The target is the AraC effector-binding domain-containing protein from Methanothermobacter, and the sequence used here may be just one domain of it.

Target sequence: MIVMIGKRTLDDEKLAVITFTGPFSKTLEVLEEVSDFVSSNDKLEADGDPTVIFYTAPLKDEGRYDVGIPVKGESEGDGKVRIVTIPGHTVIFTEYSEAREEAYRKLIKYVEENRLDVIGAPREILHGDVREIQFPVVL

Starting design, an 82-residue minibinder: MEILKEKRIPIPDPSGKLPVILTITLYRDDDGNIKIMMYVAIRNQEGNGFRVIKIYDYEDGVTEEDLIKQANMWKDLFNDLQ

Folding the sequences together gives this model.
């Protein structure tokens, strides 16, 4: 399969997030908690696909990561779920369904070959059966 | 971008995983704002790699710890793929 690398400039994004430390395999369980918070909150509306932000290298089995849902509206969090705004920035990205390590390898190689600077944590956007990996970069 | 001042600072890394040198650049961006960029370079033996950066408004000061943590994560990912 040919891995296509895209580039995109993102606007400011508001997310409802939970920070979790533990197995990355718990992502969907953590997402359910965020989803319950957003769906039960009259001041918020989901505004995109779920997002995972990695603070531990993503190819490990466990670590610290955020699980979030983009939202619109104005609300406070509840002590566990936080409302945060990520300033606009540029990403390079690719999608995968099964070859996750290969997708990360191609993005790292692209960063190296094009002498890009990374300016944030890598992210995965959950588009159902397909996940989009994003590297925040300066082009 | 106009580079106003640049220096390299060796710093302790509690994890011991990173290069111990930060590069700090004071610069004026295209809008005329004074910014501080800090970075760590990650490289393999062949010299291939990339920089992990953070940018600060001059008035806010700098937070070395956040950059070091982020660079450690990127170095781990880079190493996982070597």

The site spans the target's Y55–K60 loop, a helix bearing Y104, I108 and E112, the R115–P122 loop, and nearby F135. The binder's fourth strand pairs with the backbone of target V118, while its helix lies across a largely hydrophobic surface. All structures and outcomes here come from structure prediction, and no binding has been measured. Swaps always refer to binder residues.

## Step 1: D76L/L81A

On the binder helix, D76 grazes target A57 and K60, while L81 rests against target L59, E101, Y104, R105 and I108. Once D76L/L81A is made, the predicted interaction is severely undermined, and the starting design remains the running best. The variant has no reliable placement on the target. Losing a charge, losing hydrophobic bulk or both could be responsible.

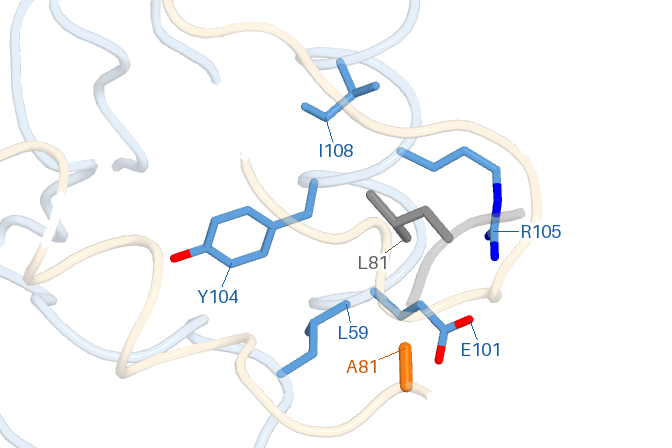
L81A laid onto the earlier pose, with the old side chain gray, the new one orange, and target L59, E101, Y104, R105 and I108 blue. Here and below, any dashes link polar atoms that lie close in one sampled model; the text follows the consensus of the predictions, so the two can differ.

## Step 2: G49R/I53V

On the binder's fourth strand, G49 brushes target E112, and I53 contacts target D117 and I119. The predicted verdict on G49R/I53V is reduced binding, so neither swap is kept. R49 forms a salt bridge with target E112, but V53 loses target I119 and binder F50 loses target I108. The lost packing may outweigh the new charge pair.

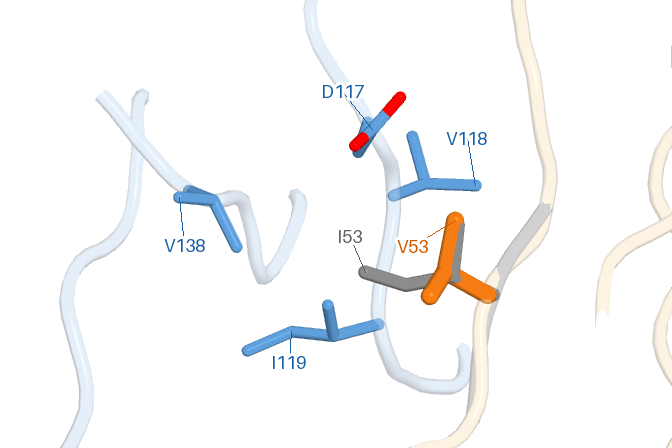
I53V beside target D117, V118 and I119.

## Step 3: M73T/W74V

In the binder helix, M73 lies against target Y55, T56, A57 and P122. W74 contacts target I108, V118, P122 and F135 and hydrogen-bonds to the G120 backbone. If we introduce M73T/W74V, we see much looser predicted binding, and the pair is dropped. No dependable complex emerges. Both replacements are small and beta-branched, so they may underfill the site and destabilize the helix.

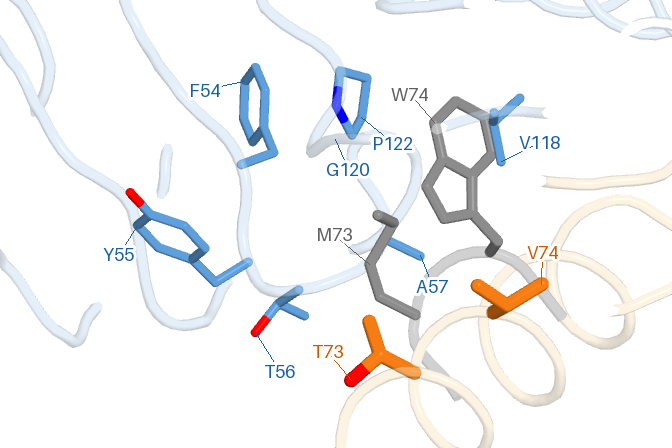
M73T/W74V laid onto the earlier pose, near target Y55, T56, A57, V118, G120 and P122.

## Step 4: M73F/D80E

Binder M73 sits against the target's Y55–A57 stretch and P122, while D80, further along the helix, touches target L59 and pairs with K60. With M73F/D80E, the binder is predicted to fall far short of the running best. It cannot be placed with confidence, so no contacts show whether the rigid ring or the longer acid is at fault.

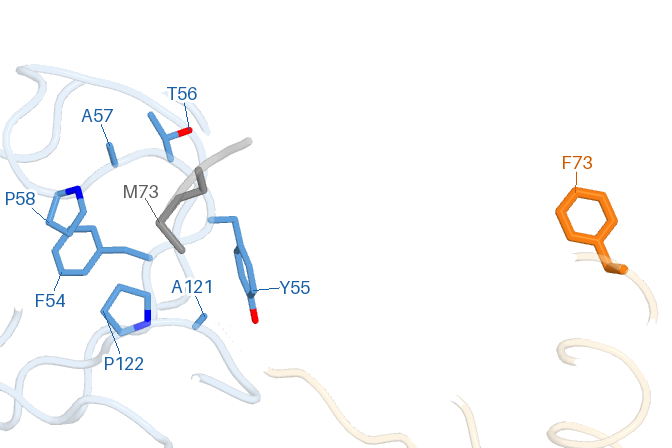
M73F laid onto the earlier pose, near target F54–P58 and P122.

## Step 5: I53R/K54R

On the fourth strand, binder I53 touches target D117 and I119, and K54 has no stable contact. The I53R/K54R variant is predicted to bind more strongly and becomes the running best. R53 keeps the backbone bond to target V118 and adds a salt bridge to D117. R54 lies against target I119 and G120, hydrogen-bonding to the I119 backbone. Either arginine could be reinforcing the strand pairing.

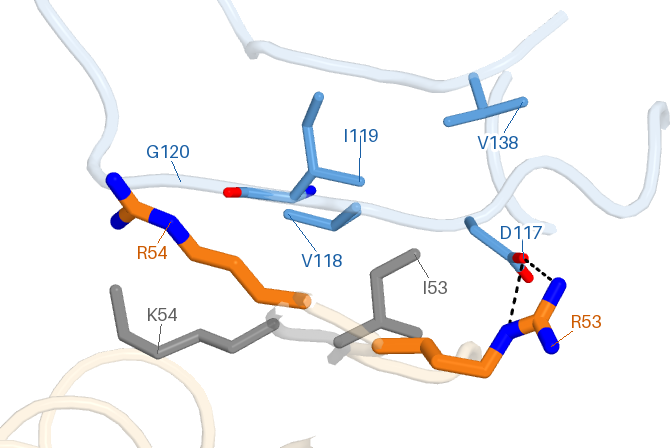
I53R/K54R beside target D117, V118, I119 and G120.

## Step 6: G49I/F78V

The backbone of binder G49 now hydrogen-bonds to target E112, and helix residue F78 touches target I108. Once G49I/F78V is made, the modelled interaction is strengthened, and both swaps carry forward. I49 loses the hydrogen bond, while V78 still reaches target I108. Binder F50 gains target E112 and F135, and binder L77 gains target I108, though binder D80 loses some packing. A smaller residue at 78 may let its neighbours settle closer, but either swap could account for the gain.

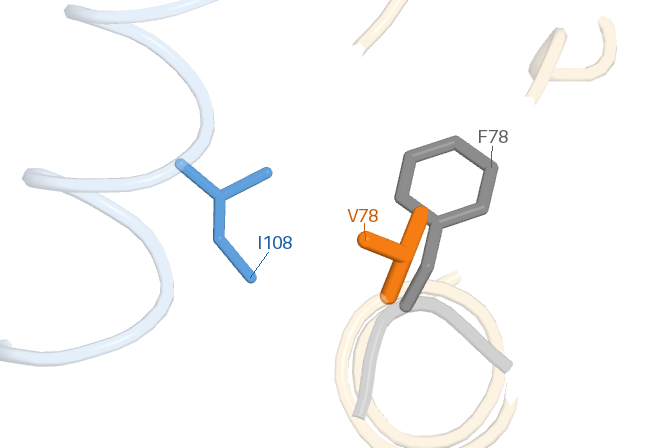
F78V beside target I108.

## Step 7: I49V/L81G

Binder I49 only skims target E112, whereas L81 contacts target L59, E101, Y104, R105 and I108. The computed verdict on I49V/L81G is essentially unchanged binding, and the running best stays. G81 offers just a backbone hydrogen bond to target R105. Despite its broad contacts, the leucine near the binder's C-terminus appears dispensable in this setting.

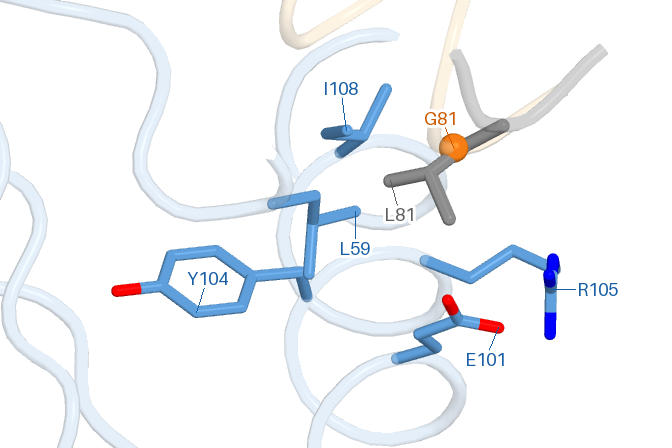
L81G among target L59, E101, Y104, R105 and I108.

## Step 8: N44H/D76G

N44, on the binder's third strand, hardly reaches target E112, and D76 rests on target K60. Introducing N44H/D76G gives looser predicted binding, so the pair is set aside. H44 hydrogen-bonds to target E112, but G76 loses target K60. Removing an acid near that lysine and putting flexible glycine in the helix may cost more than the new bond returns.

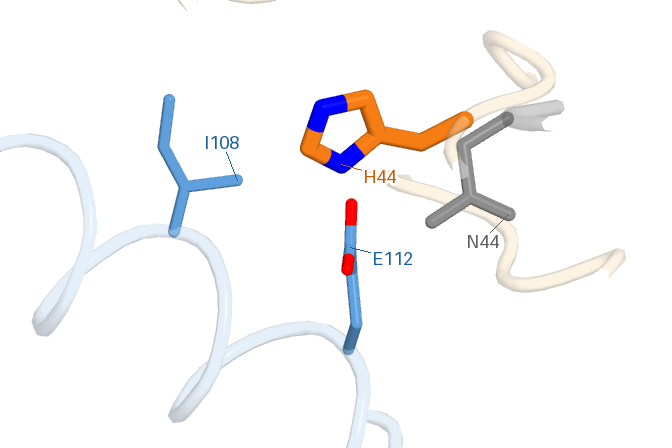
N44H near target I108 and E112.

## Step 9: T23E/Q70E

Neither T23, on the binder's second strand, nor Q70, on its helix, has a lasting contact with the target. With T23E/Q70E, the binder is predicted to perform like the running best, which is retained. The glutamates make no lasting contact either, which probably explains why the added charge matters little.

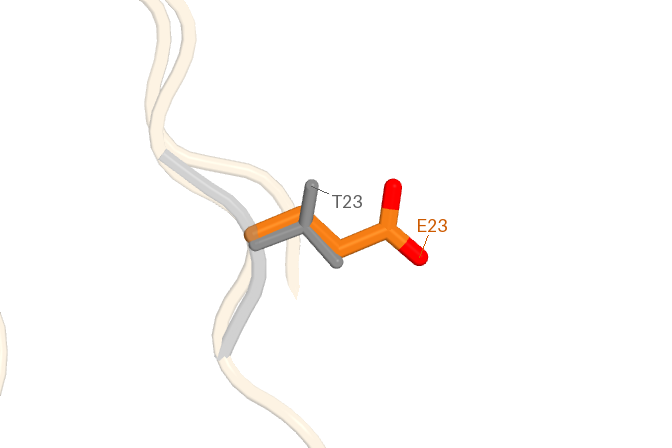
T23E, with no target residue close enough to draw.

## Step 10: V52F/M73F

Binder V52, on the fourth strand, touches target V118, and M73 meets target Y55, T56, A57 and P122. The V52F/M73F variant is expected to bind far less strongly and is dropped. F52 additionally reaches target I119 and G120, and F73 target F54 and P58. However, binder R54 loses target G120 and binder W74 loses target A121, suggesting that the rings crowd their neighbours.

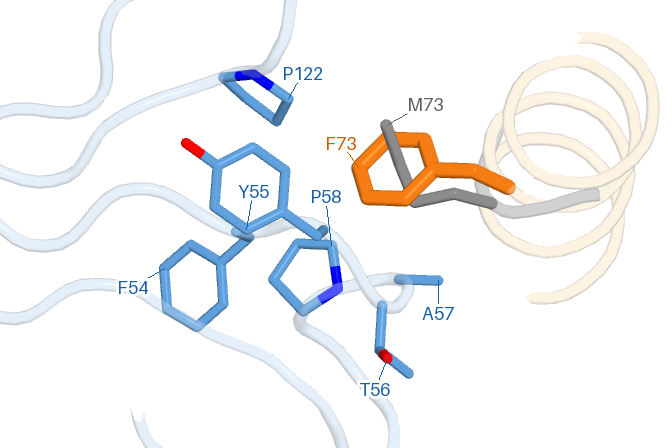
M73F against target F54–P58 and P122.

## Step 11: N48D/L77M

Binder N48, on the fourth strand, touches target E112, while helix residue L77 nestles among target P58, L59, Y104 and I108. Once N48D/L77M is made, the predicted interaction is greatly weakened, and the running best stands. D48 loses contact with target E112, perhaps through charge repulsion. M77 trades target L59 and Y104 for F135, which binder W74 no longer touches. Either change could explain the decline.

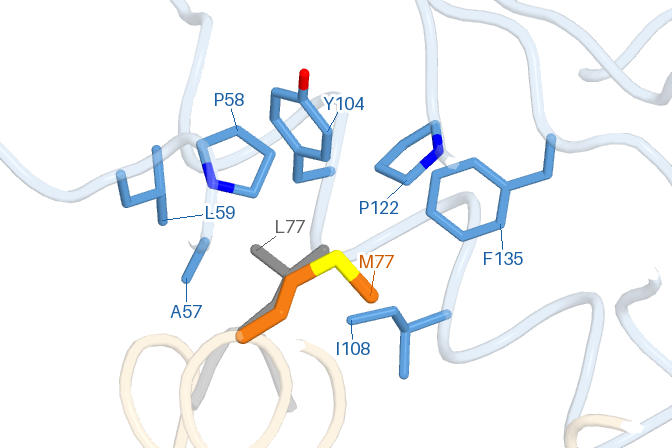
L77M among target P58, L59, Y104, I108 and F135.

## Step 12: Q70E/M73F

Binder Q70 has no stable target partner, while M73 contacts target Y55–A57 and P122. The predicted verdict on Q70E/M73F is reduced binding, and neither swap is kept. F73 again adds target F54 and P58, while binder W74 loses target A121 and binder L77 loses target I108. Since Q70E is tolerated in step 9, the phenylalanine is the likelier cause.

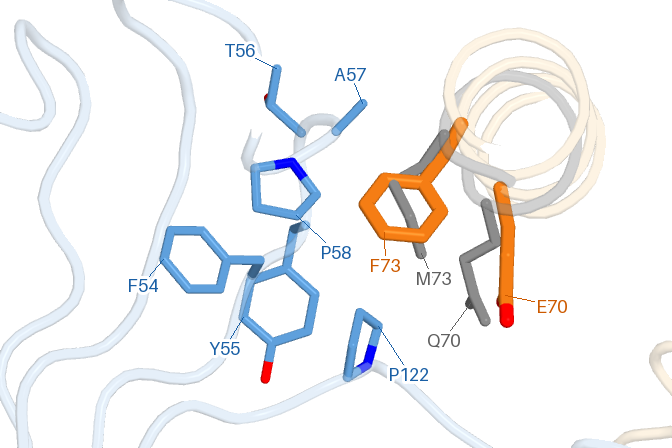
Q70E/M73F, with target F54–P58 and P122.

## Step 13: R54K/D80I

Binder R54 contacts target I119 and G120 and bonds to the I119 backbone, while D80 forms a salt bridge with target K60. If we introduce R54K/D80I, predicted binding holds roughly steady, and the running best stays. K54 retains only the packing against target I119, and I80 leans on target L59. Binder D76 takes over the salt bridge to target K60, which may cushion the change.

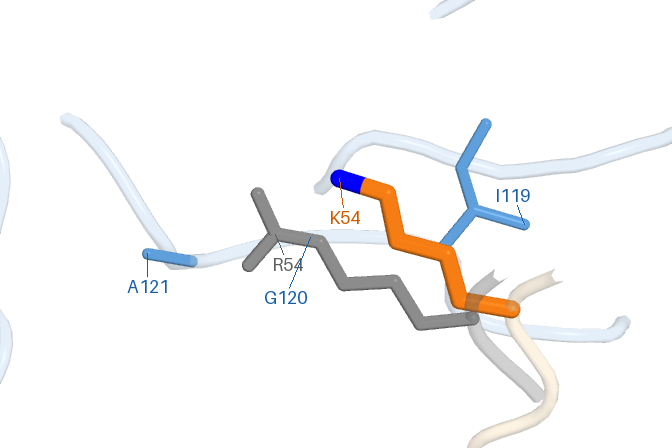
R54K beside target I119, G120 and A121.

## Step 14: N48K/M73F

Binder N48 rests on target E112, and M73 on target Y55–A57 and P122. With N48K/M73F, the binder is predicted to underperform the running best, so both swaps are discarded. K48 only grazes target E112 and E113, forming no salt bridge. F73 spreads onto target F54 and P58 while binder W74 and L77 lose the same contacts as in step 12, again suggesting crowding.

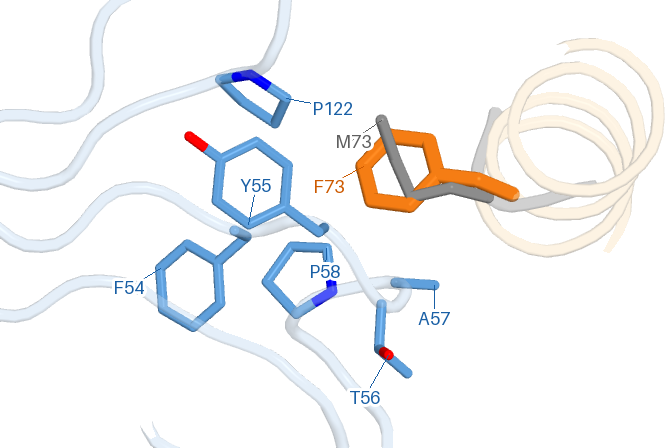
M73F beside target F54–P58 and P122.

## Step 15: N48S/M73F

The same binder positions change again: N48, next to target E112, and M73, next to target Y55–A57 and P122. The N48S/M73F variant is predicted to bind less strongly and is not kept. S48 preserves the contact with target E112, yet the losses at binder W74 and L77 recur. Their return with different partner swaps points to F73 as a poor fit, even though it touches more of the target.

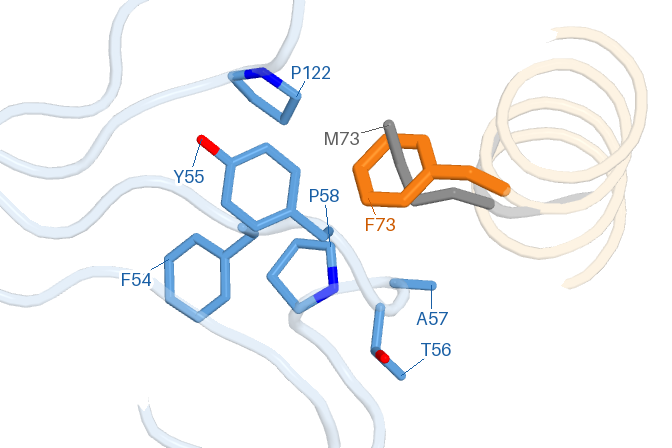
M73F facing target F54–P58 and P122.

## Step 16: P19D/F50L

P19, on the binder's second strand, makes no consistent target contact. F50, on the fourth, touches target I108, V111, E112, V118 and F135. Once P19D/F50L is made, the predicted interaction is strengthened, giving a new running best. L50 keeps target I108, V111 and V118, and D19 stays out of the interface. Leucine may fit this hydrophobic patch more comfortably, or D19 may act through the binder's fold; the contacts do not explain the gain.

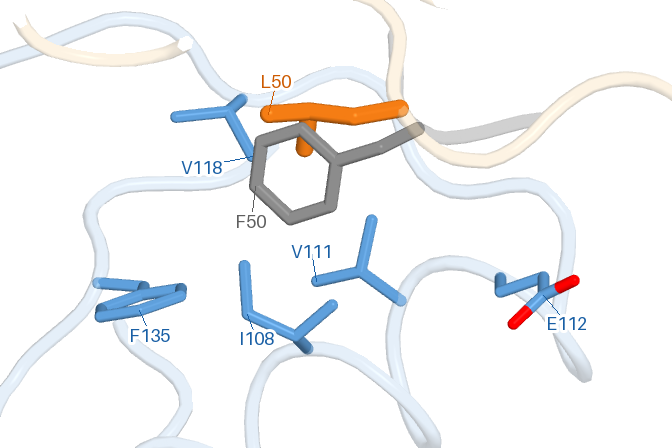
F50L among target I108, V111, E112, V118 and F135.

## Step 17: R51M/L81K

On the fourth strand, binder R51 forms a salt bridge with target D117 and bonds to the backbones of R115 and V118. Binder L81 contacts target L59, E101, Y104, R105 and I108. The computed verdict on R51M/L81K is sharply reduced binding, and the pair is dropped. No trustworthy pose results. Methionine cannot make arginine's salt bridge, and lysine brings positive charge near target R105, so either could be costly.

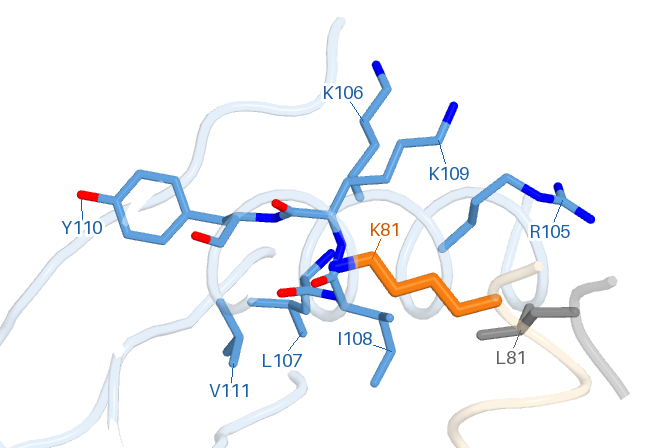
L81K laid onto the earlier pose, near target R105–V111.

## Step 18: N79S/D80M

In the binder helix, N79 has no lasting target contact, while D80 touches target L59 and pairs with K60. Introducing N79S/D80M leaves predicted binding about level, and the running best is retained. M80 lies against target L59 and K60. As in step 13, binder D76 picks up the salt bridge, which may make the acid at 80 unnecessary.

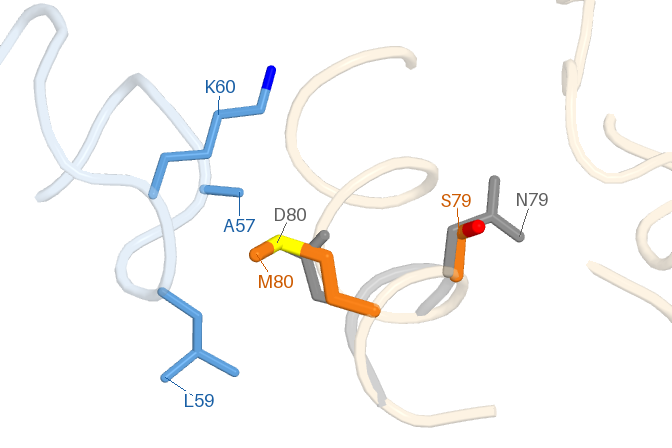
N79S/D80M near target A57, L59 and K60.

## Step 19: D76E/L77P

Binder D76 touches target K60, and L77 sits against target P58, L59 and Y104. With D76E/L77P, the binder is predicted to fall far below the running best, and no convincing complex forms. Proline lacks the backbone NH that a helix needs, making it the likelier culprit, though D76E is not tested alone.

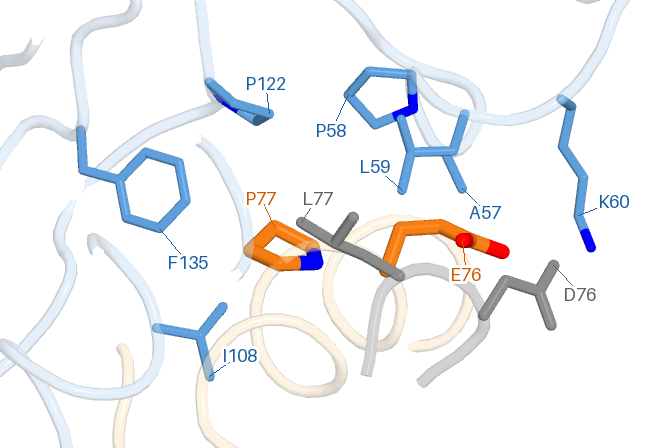
D76E/L77P laid onto the earlier pose, near target P58, L59, K60 and I108.

## The overall best

The best design is the step 16 variant, which carries P19D/G49I/F50L/I53R/K54R/F78V and ranks far above the start in the predictions.

Its sequence: MEILKEKRIPIPDPSGKLDVILTITLYRDDDGNIKIMMYVAIRNQEGNILRVRRIYDYEDGVTEEDLIKQANMWKDLVNDLQ

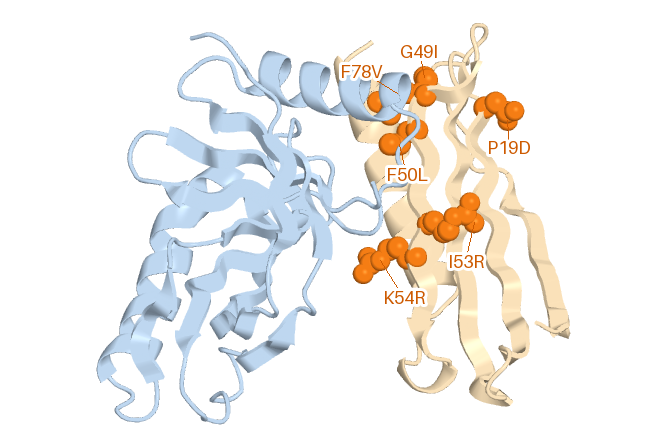
The whole final complex, with the target pale blue, the binder pale orange, and side chains that differ from the start as orange spheres.

## What this target wants

The predictions favor a binder strand paired with the backbone of target V118, with arginines at binder 51 and 53 engaging target D117. Binder 54 takes a long basic residue beside target I119, and lysine appears to serve about as well as arginine. Moderately sized aliphatic residues, binder L50, V52 and V78, cover the patch around target I108, V111 and V118.

On the binder helix, the favored designs keep flexible M73, aromatic W74 and aliphatic L77 against the target's hydrophobic surface, with an acid near target K60. Binder 80 tolerates isoleucine or methionine when D76 supplies that charge, and 81 can do without its side chain in at least one setting.

The predictions argue against phenylalanine at binder 73, shrinking 73 and 74 together, and proline within the helix. Variants that replace binder R51, V52, D76 or L77 also rank lower, although paired swaps leave each one's share uncertain. Extra contacts alone are a poor guide: the models favor side chains that fit without displacing their neighbours.